How does a small helical protein grip a surface crowded with lysines? Each lysine is a flexible hydrocarbon chain tipped with a positive charge that is costly to take out of water. Our target, a YegP family protein from Cellulophaga, posed this problem across a patch of strands and loops.

The target sequence was: MIKFQIKQGHTYSFKLKSDKGYTLLKSVNFESKEELNQIANNLNNILQERARFERKTNHNGDFTFSLKDENGKILGNSKKYSSEAGMENGIKNLKKTIDFNDYNNTL

The starting minibinder, 90 residues long, was: HPPQQISEAEKARLLAEVQAEKAKLKAEFQQRMAQQGLSEEDKRQIIFDKDYYEDVYDLLIKRIKAGESPQLTPEEQAILAEYKREKAQQ

Predicted complex (target, then binder):
Amino acid sequence: MIKFQIKQGHTYSFKLKSDKGYTLLKSVNFESKEELNQIANNLNNILQERARFERKTNHNGDFTFSLKDENGKILGNSKKYSSEAGMENGIKNLKKTIDFNDYNNTL
Amino acid sequence: HPPQQISEAEKARLLAEVQAEKAKLKAEFQQRMAQQGLSEEDKRQIIFDKDYYEDVYDLLIKRIKAGESPQLTPEEQAILAEYKREKAQQ
Repeated sequence: MIKFQIKQGHTYSFKLKSDKGYTLLKSVNFESKEELNQIANNLNNILQERARFERKTNHNGDFTFSLKDENGKILGNSKKYSSEAGMENGIKNLKKTIDFNDYNNTL
Repeated sequence: HPPQQISEAEKARLLAEVQAEKAKLKAEFQQRMAQQGLSEEDKRQIIFDKDYYEDVYDLLIKRIKAGESPQLTPEEQAILAEYKREKAQQ
């Protein structure tokens, strides 16, 4: 179960955390609560689509991925992985059921 | 088996130790953010890494406050080992 955690301050953002509490994906900053809510409402569908994950290697040779919307806009970025297999397992883990309980309790 | 009870004095001692480690982490990442020549991608990664390593201490604090085990899980040990390796490369 992946935990959805909303963060609100000067901007709106979310994190996807493992069931043990580790941050797996950190969203970009959104301009409005409405935009964040639209993404949150569609997030399970977005995560099931293979095309939404852009795989990358950073300057240190670490493997990362970005989550994209249907237009190619970056929605969030992953943690670092030391191997391609680790990164692919991370993507697989994000396709598990998302727990929105903290989001709902905030409302 | 119920969780092992930790005395209030032991909880206070452990919390102080973990809070000190969090403070050291925060100071280290403030120094990294102050470096010259950081790209926007570099800055984003520094912020992510700080949050990622800080998650370990926050989980540990939560367990200690609940009177649960103060031991790092294997996953938490691996995360902090990654932090130590990265710090040594600075």

All structures and binding outcomes here came from computation, not measurement. The starting design, which had no reliably predicted position on the target, served as the first lead, and each mutant was made from and compared with the current lead.

## Mutant 1: F48H

F48H weakened the modelled interaction and was dropped. It put a smaller, more polar ring in the binder's second helix. Neither version could be placed reliably on the target, so contacts offered no explanation.

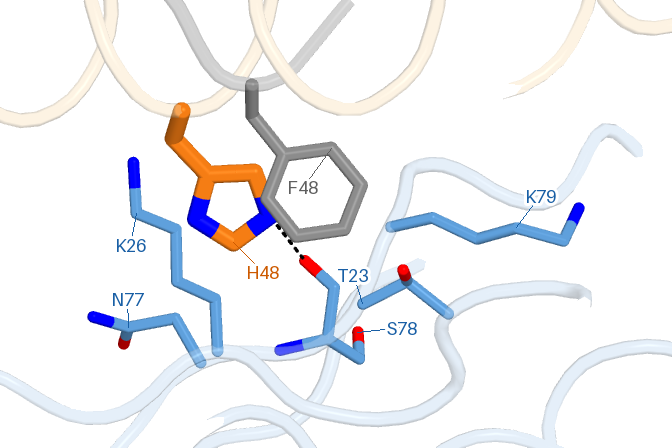
F48H is shown with the old side chain in gray, the new one in orange, and target residues Thr23, Lys26, Asn77, Ser78 and Lys79 in blue. Only one of the repeated predictions is pictured each time, with dashes for its possible hydrogen bonds; the text goes by what most predictions agree on, which may be fewer bonds.

## Mutant 2: F48K

F48K was also predicted to be deleterious, and Phe48 stayed. An added positive charge might have been unwelcome near the target's lysines, but with the binding geometry still uncertain, that was only a guess.

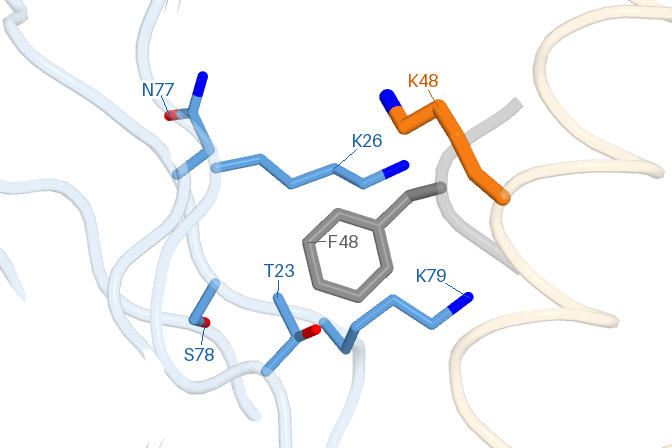
F48K is shown with target residues Thr23, Lys26, Asn77, Ser78 and Lys79.

## Mutant 3: D49M

With D49M, one position along the second helix, the modelled interaction became much stronger, and this mutant became the current lead. The binder now took up a defined position, with its Met49 lying against the target's Lys79 and Lys80. Aspartate might seem the natural partner for lysines, but burying it carries a desolvation cost. Methionine probably suited this spot because it could nestle against their hydrocarbon stems.

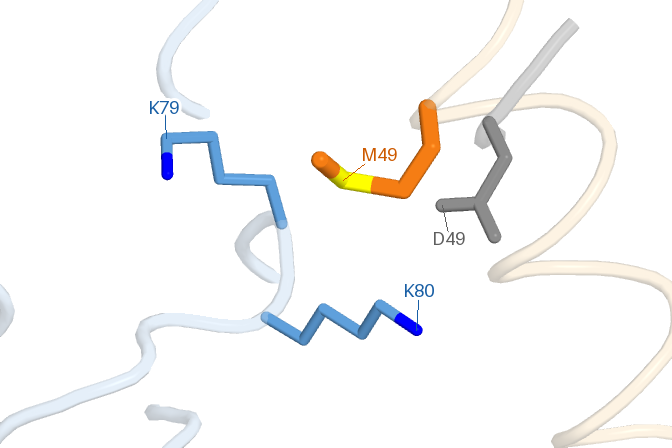
D49M is shown with target residues Lys79 and Lys80.

## Mutant 4: M49W

M49W made the modelled interaction much weaker. Where methionine had rested on the target's Lys79 and Lys80, tryptophan left the binder without a dependable placement. Hydrophobicity alone was apparently insufficient, and a broad, rigid ring may not have fitted where a slender chain did. Met49 was retained.

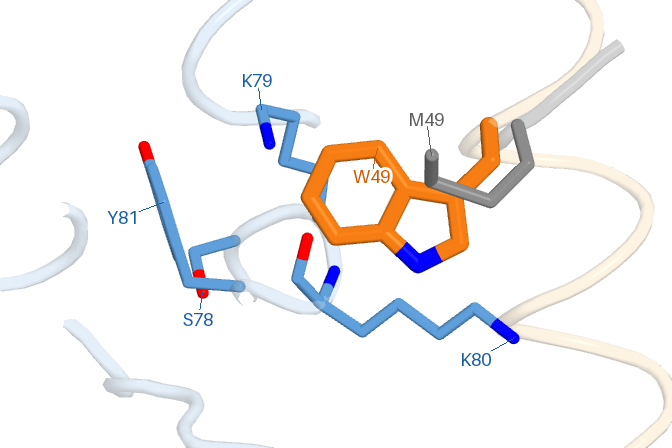
M49W, laid onto the earlier design's pose, is shown with target residues Ser78, Lys79, Lys80 and Tyr81.

## Mutant 5: E75Q

E75Q, in the third helix, was predicted to be deleterious and was set aside. Glutamine kept glutamate's contact with target Tyr22 and also touched Lys20. Elsewhere, binder Phe48 lost contact with target Leu24 and Leu25, and binder Asp55 lost its hydrogen bond to the backbone of target Thr23. Removing a negative charge near Lys20 may have loosened the seating of the whole binder.

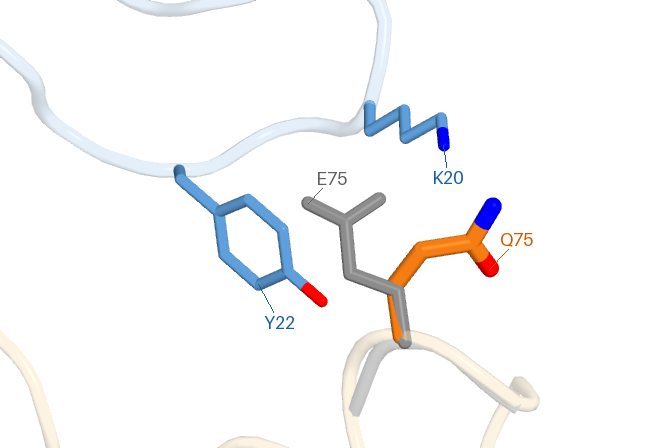
E75Q is shown with target residues Lys20 and Tyr22, with the old binder laid onto the new pose.

## Mutant 6: L59I

L59I strengthened the modelled interaction and joined D49M in the current lead. Leucine, late in the second helix, had touched target Tyr22, whereas isoleucine reached both Tyr22 and Gly21. Moving the branch closer to the backbone plausibly gave a better fit to this target loop without changing side-chain size.

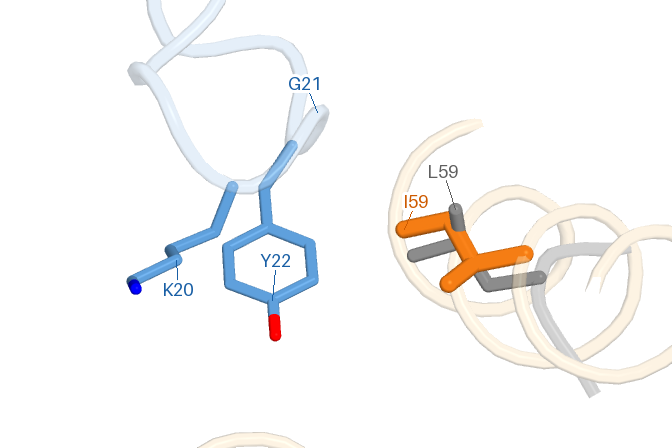
L59I is shown with target residues Lys20, Gly21 and Tyr22.

## Mutant 7: Y52Q

Y52Q was predicted to be strongly deleterious and was discarded. From the middle of the second helix, Tyr52 had spanned target Tyr22 and Lys79. Glutamine instead hydrogen-bonded to the backbone of target Thr23, and binder Met49 came away from Lys79 and Lys80. Binder Asp51 gained a salt bridge to target Lys15, and binder Glu76 a hydrogen bond to Tyr22, but these polar links apparently could not replace the lost packing.

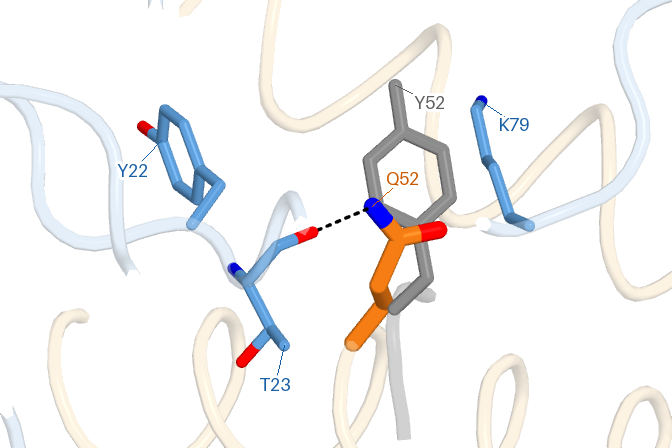
Y52Q is shown with target residues Tyr22, Thr23 and Lys79.

## Mutant 8: F48Y

The modelled interaction became far weaker with F48Y, so the current lead stood. Phe48 had been surrounded by target Thr23, Leu24, Leu25, Lys26, Ser78 and Lys79, and with tyrosine no trustworthy arrangement emerged. Such close quarters may have offered the added hydroxyl neither room nor a partner.

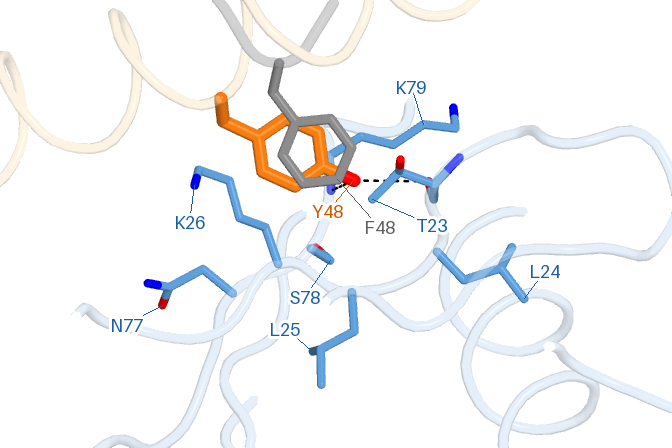
F48Y is shown with target residues Thr23 through Lys26 and Asn77 through Lys79.

## Mutant 9: Y52E

Y52E sharply weakened the modelled interaction and was not kept. Glutamate exchanged the ring's contacts with target Tyr22 and Lys79 for packing and hydrogen bonds at Thr23. Binder Asp55 gained a salt bridge to target Lys15, but binder Phe48 left target Leu24 and Leu25, and binder Met49 left Lys79. Even a complementary charge seemed a poor trade for the ring.

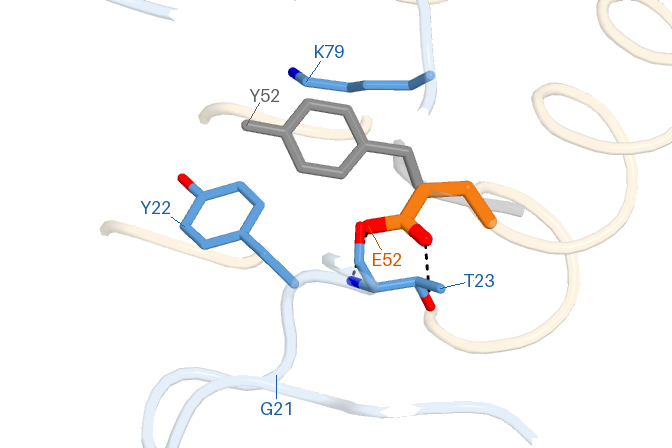
Y52E is shown with target residues Gly21, Tyr22, Thr23 and Lys79.

## Mutant 10: V56L

V56L was predicted to be highly deleterious, and valine stayed. In the second helix, Val56 had leaned on target Tyr22, while leucine found no lasting contact. Binder Phe48 also lost target Leu24, and binder Asp51 no longer packed against target Lys26. The longer, differently branched chain may have disturbed a snug fit.

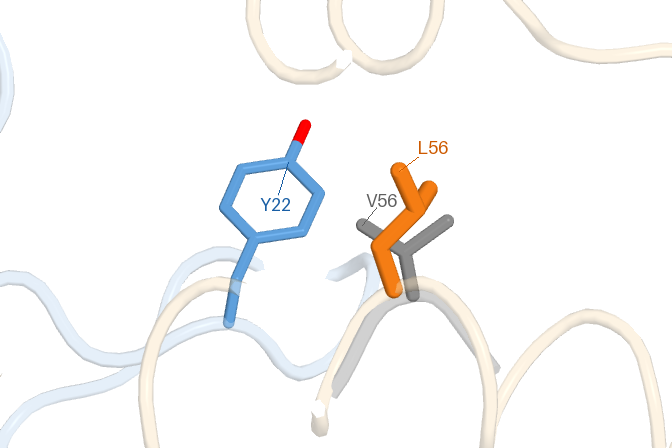
V56L is shown with target residue Tyr22.

## Mutant 11: Q45N

Q45N left the modelled interaction much weaker and was rejected. Gln45, early in the second helix, had hydrogen-bonded to the target backbone at Ser78 and Lys80 and lain against Lys79 and Lys80. Asparagine only grazed target Asn58 and Thr64, and binder Arg44 ended up near the like charge of target Lys56. One methylene shorter, the side chain presumably could not bring its amide to that backbone.

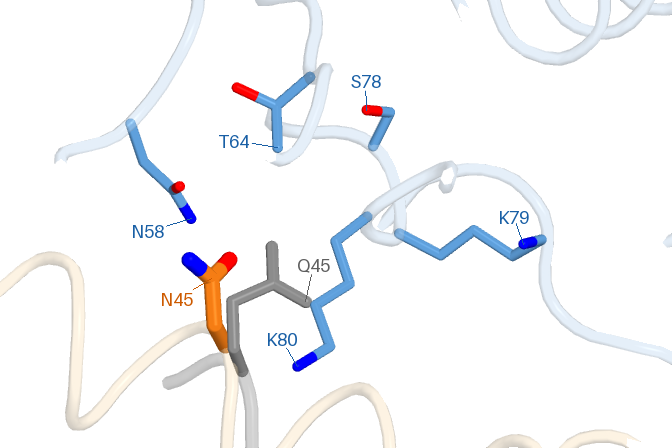
Q45N is shown with target residues Asn58, Thr64, Ser78, Lys79 and Lys80.

## Mutant 12: F48V

F48V was predicted to be beneficial and was carried forward. Valine kept the contacts with target Lys26, Ser78 and Lys79 but gave up Thr23, Leu24 and Leu25, and binder Gln45 lost its hold on Lys79 and Lys80. In return, binder Glu41 formed a salt bridge with target Lys56, binder Arg44 hydrogen-bonded to target Asn77, and binder Ile47 met Lys26. A compact nonpolar residue may have let the helix settle differently, without the polarity that histidine, lysine or tyrosine had introduced.

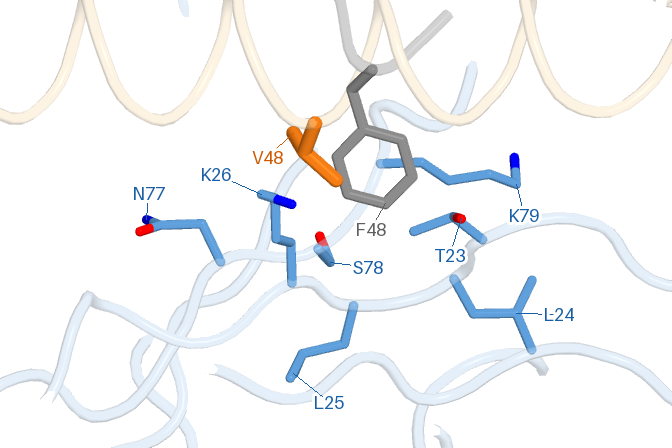
F48V is shown with target residues Thr23 through Lys26 and Asn77 through Lys79.

## Mutant 13: R44K

R44K was predicted to be neutral, and the current lead kept its arginine. Lysine, near the start of the second helix, still touched target Asn77 but made no hydrogen bond to it, while binder Val48 traded target Lys26 for Asn77. That hydrogen bond seemed to contribute little.

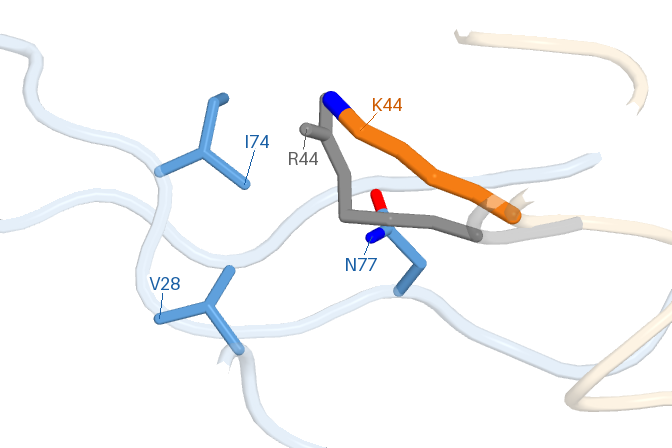
R44K is shown with target residues Val28, Ile74 and Asn77.

## Mutant 14: E41I/I47D/K84Q

Together, E41I/I47D/K84Q made the modelled interaction stronger, and all three entered the current lead. In the second helix, Ile41 gave up glutamate's salt bridge and only brushed target Lys56 and Asn77, whereas Asp47 preserved the packing against target Lys26 and added a salt bridge to it. Position 84, in the third helix, had no persistent target contact before or after, and binder Arg44 lost its hydrogen bond to Asn77. The new charge pair was a plausible contributor, but no substitution was tested alone.

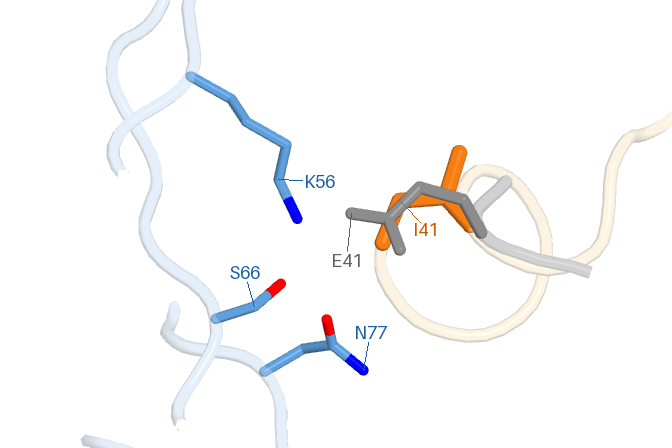
E41I is shown with target residues Lys56, Ser66 and Asn77.

## Mutant 15: Y52D

With Y52D, the modelled interaction weakened greatly, and tyrosine was retained. The ring that had linked target Tyr22 and Lys79 was gone, and the binder could no longer be positioned with confidence. Like glutamine and glutamate, aspartate probably lacked the broad surface needed to cover both.

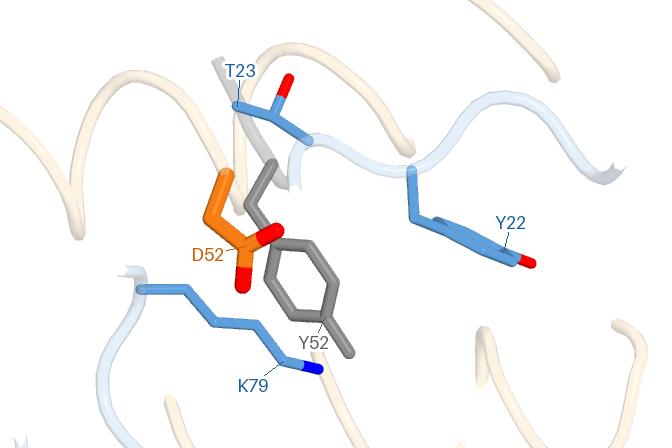
Y52D is shown with target residues Tyr22, Thr23 and Lys79.

## Mutant 16: L25M/M49K/Y52E

L25M/M49K/Y52E was predicted to be severely deleterious and was dropped. No convincing complex remained. The binder's Leu25, in the first helix, had made no sustained target contact, but Met49 and Tyr52 had together covered target Tyr22, Lys79 and Lys80. Y52E had already been costly alone in an earlier lead, and placing lysine opposite lysines may have added repulsion, though the effects could not be separated.

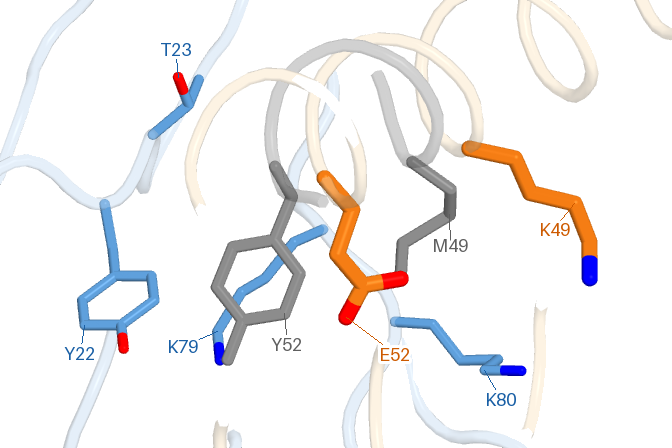
M49K/Y52E is shown with target residues Tyr22, Thr23, Lys79 and Lys80.

## Mutant 17: I41Q

I41Q left the modelled interaction essentially unchanged and was not adopted. Glutamine rested against target Lys56, where isoleucine had merely skimmed Lys56 and Asn77. This edge of the interface appeared to accept polar and nonpolar side chains alike.

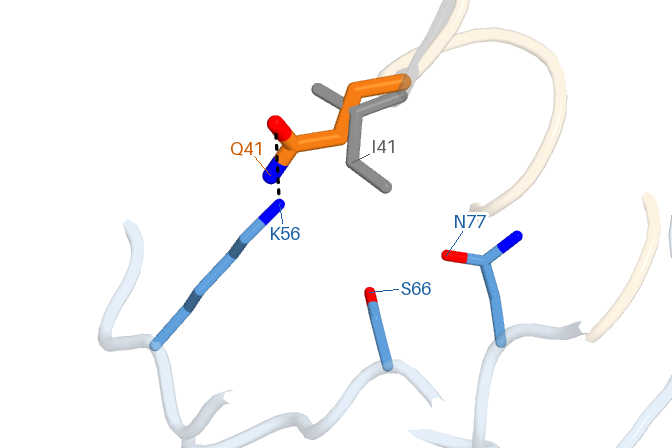
I41Q is shown with target residues Lys56, Ser66 and Asn77.

## Mutant 18: I59T

The prediction for I59T was neutral, so isoleucine stayed. Threonine replaced the packing against target Gly21 and Tyr22 with glancing contacts at Lys20 and Tyr22. Meanwhile, binder Glu76 gained packing and a hydrogen bond with Tyr22, which may have offset the loss.

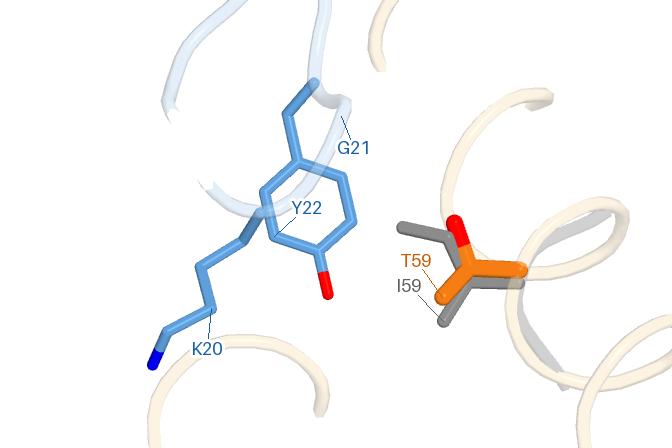
I59T is shown with target residues Lys20, Gly21 and Tyr22.

## The final design and its lessons

The best design was mutant 14, carrying E41I/I47D/F48V/D49M/L59I/K84Q. Its modelled interaction was much stronger than that of the starting design, and its interface was predicted with confidence.

Its sequence was: HPPQQISEAEKARLLAEVQAEKAKLKAEFQQRMAQQGLSEIDKRQIDVMKDYYEDVYDILIKRIKAGESPQLTPEEQAILAEYQREKAQQ

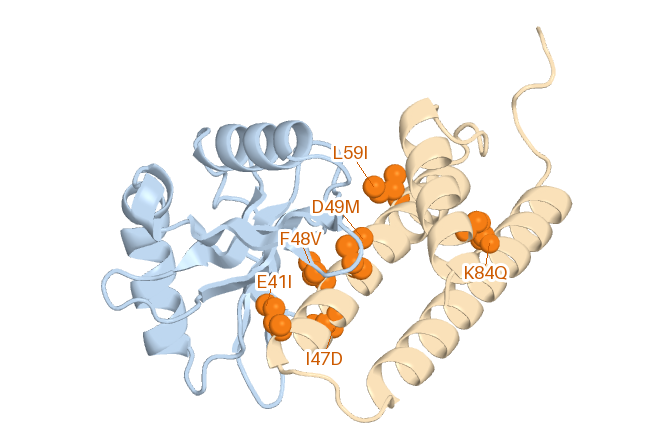
The final complex is shown with the target in pale blue, the binder in pale orange, and the side chains that differ from the start as orange spheres.

So what did this target want? The predictions favored a closely fitted, largely nonpolar stripe along the binder's second helix. Compact Val48 met target Lys26, Ser78 and Lys79, flexible Met49 lay against Lys79 and Lys80, and aromatic Tyr52 joined Lys79 to Tyr22. The binder's beta-branched Val56 and Ile59, with Ile79 from the third helix, gathered around that same target tyrosine.

Around the stripe, the predictions favored acidic partners for the lysines. Binder Asp47 paired with target Lys26, Asp51 with Lys15 and Lys26, Asp55 with Lys17, Glu75 with Lys20, and Glu86 with Lys80, although only Glu75 was probed alone. Asp55 also hydrogen-bonded to target Thr23.

The models tolerated glutamine at binder position 41, lysine at 44 and threonine at 59. They argued against polar or charged residues at 48, charge or a bulky ring at 49, replacing the ring at 52 with an amide or acid, enlarging Val56, shortening Gln45 and neutralizing Glu75. On this lysine-rich site, they favored nonpolar packing at the center and negative charge around it.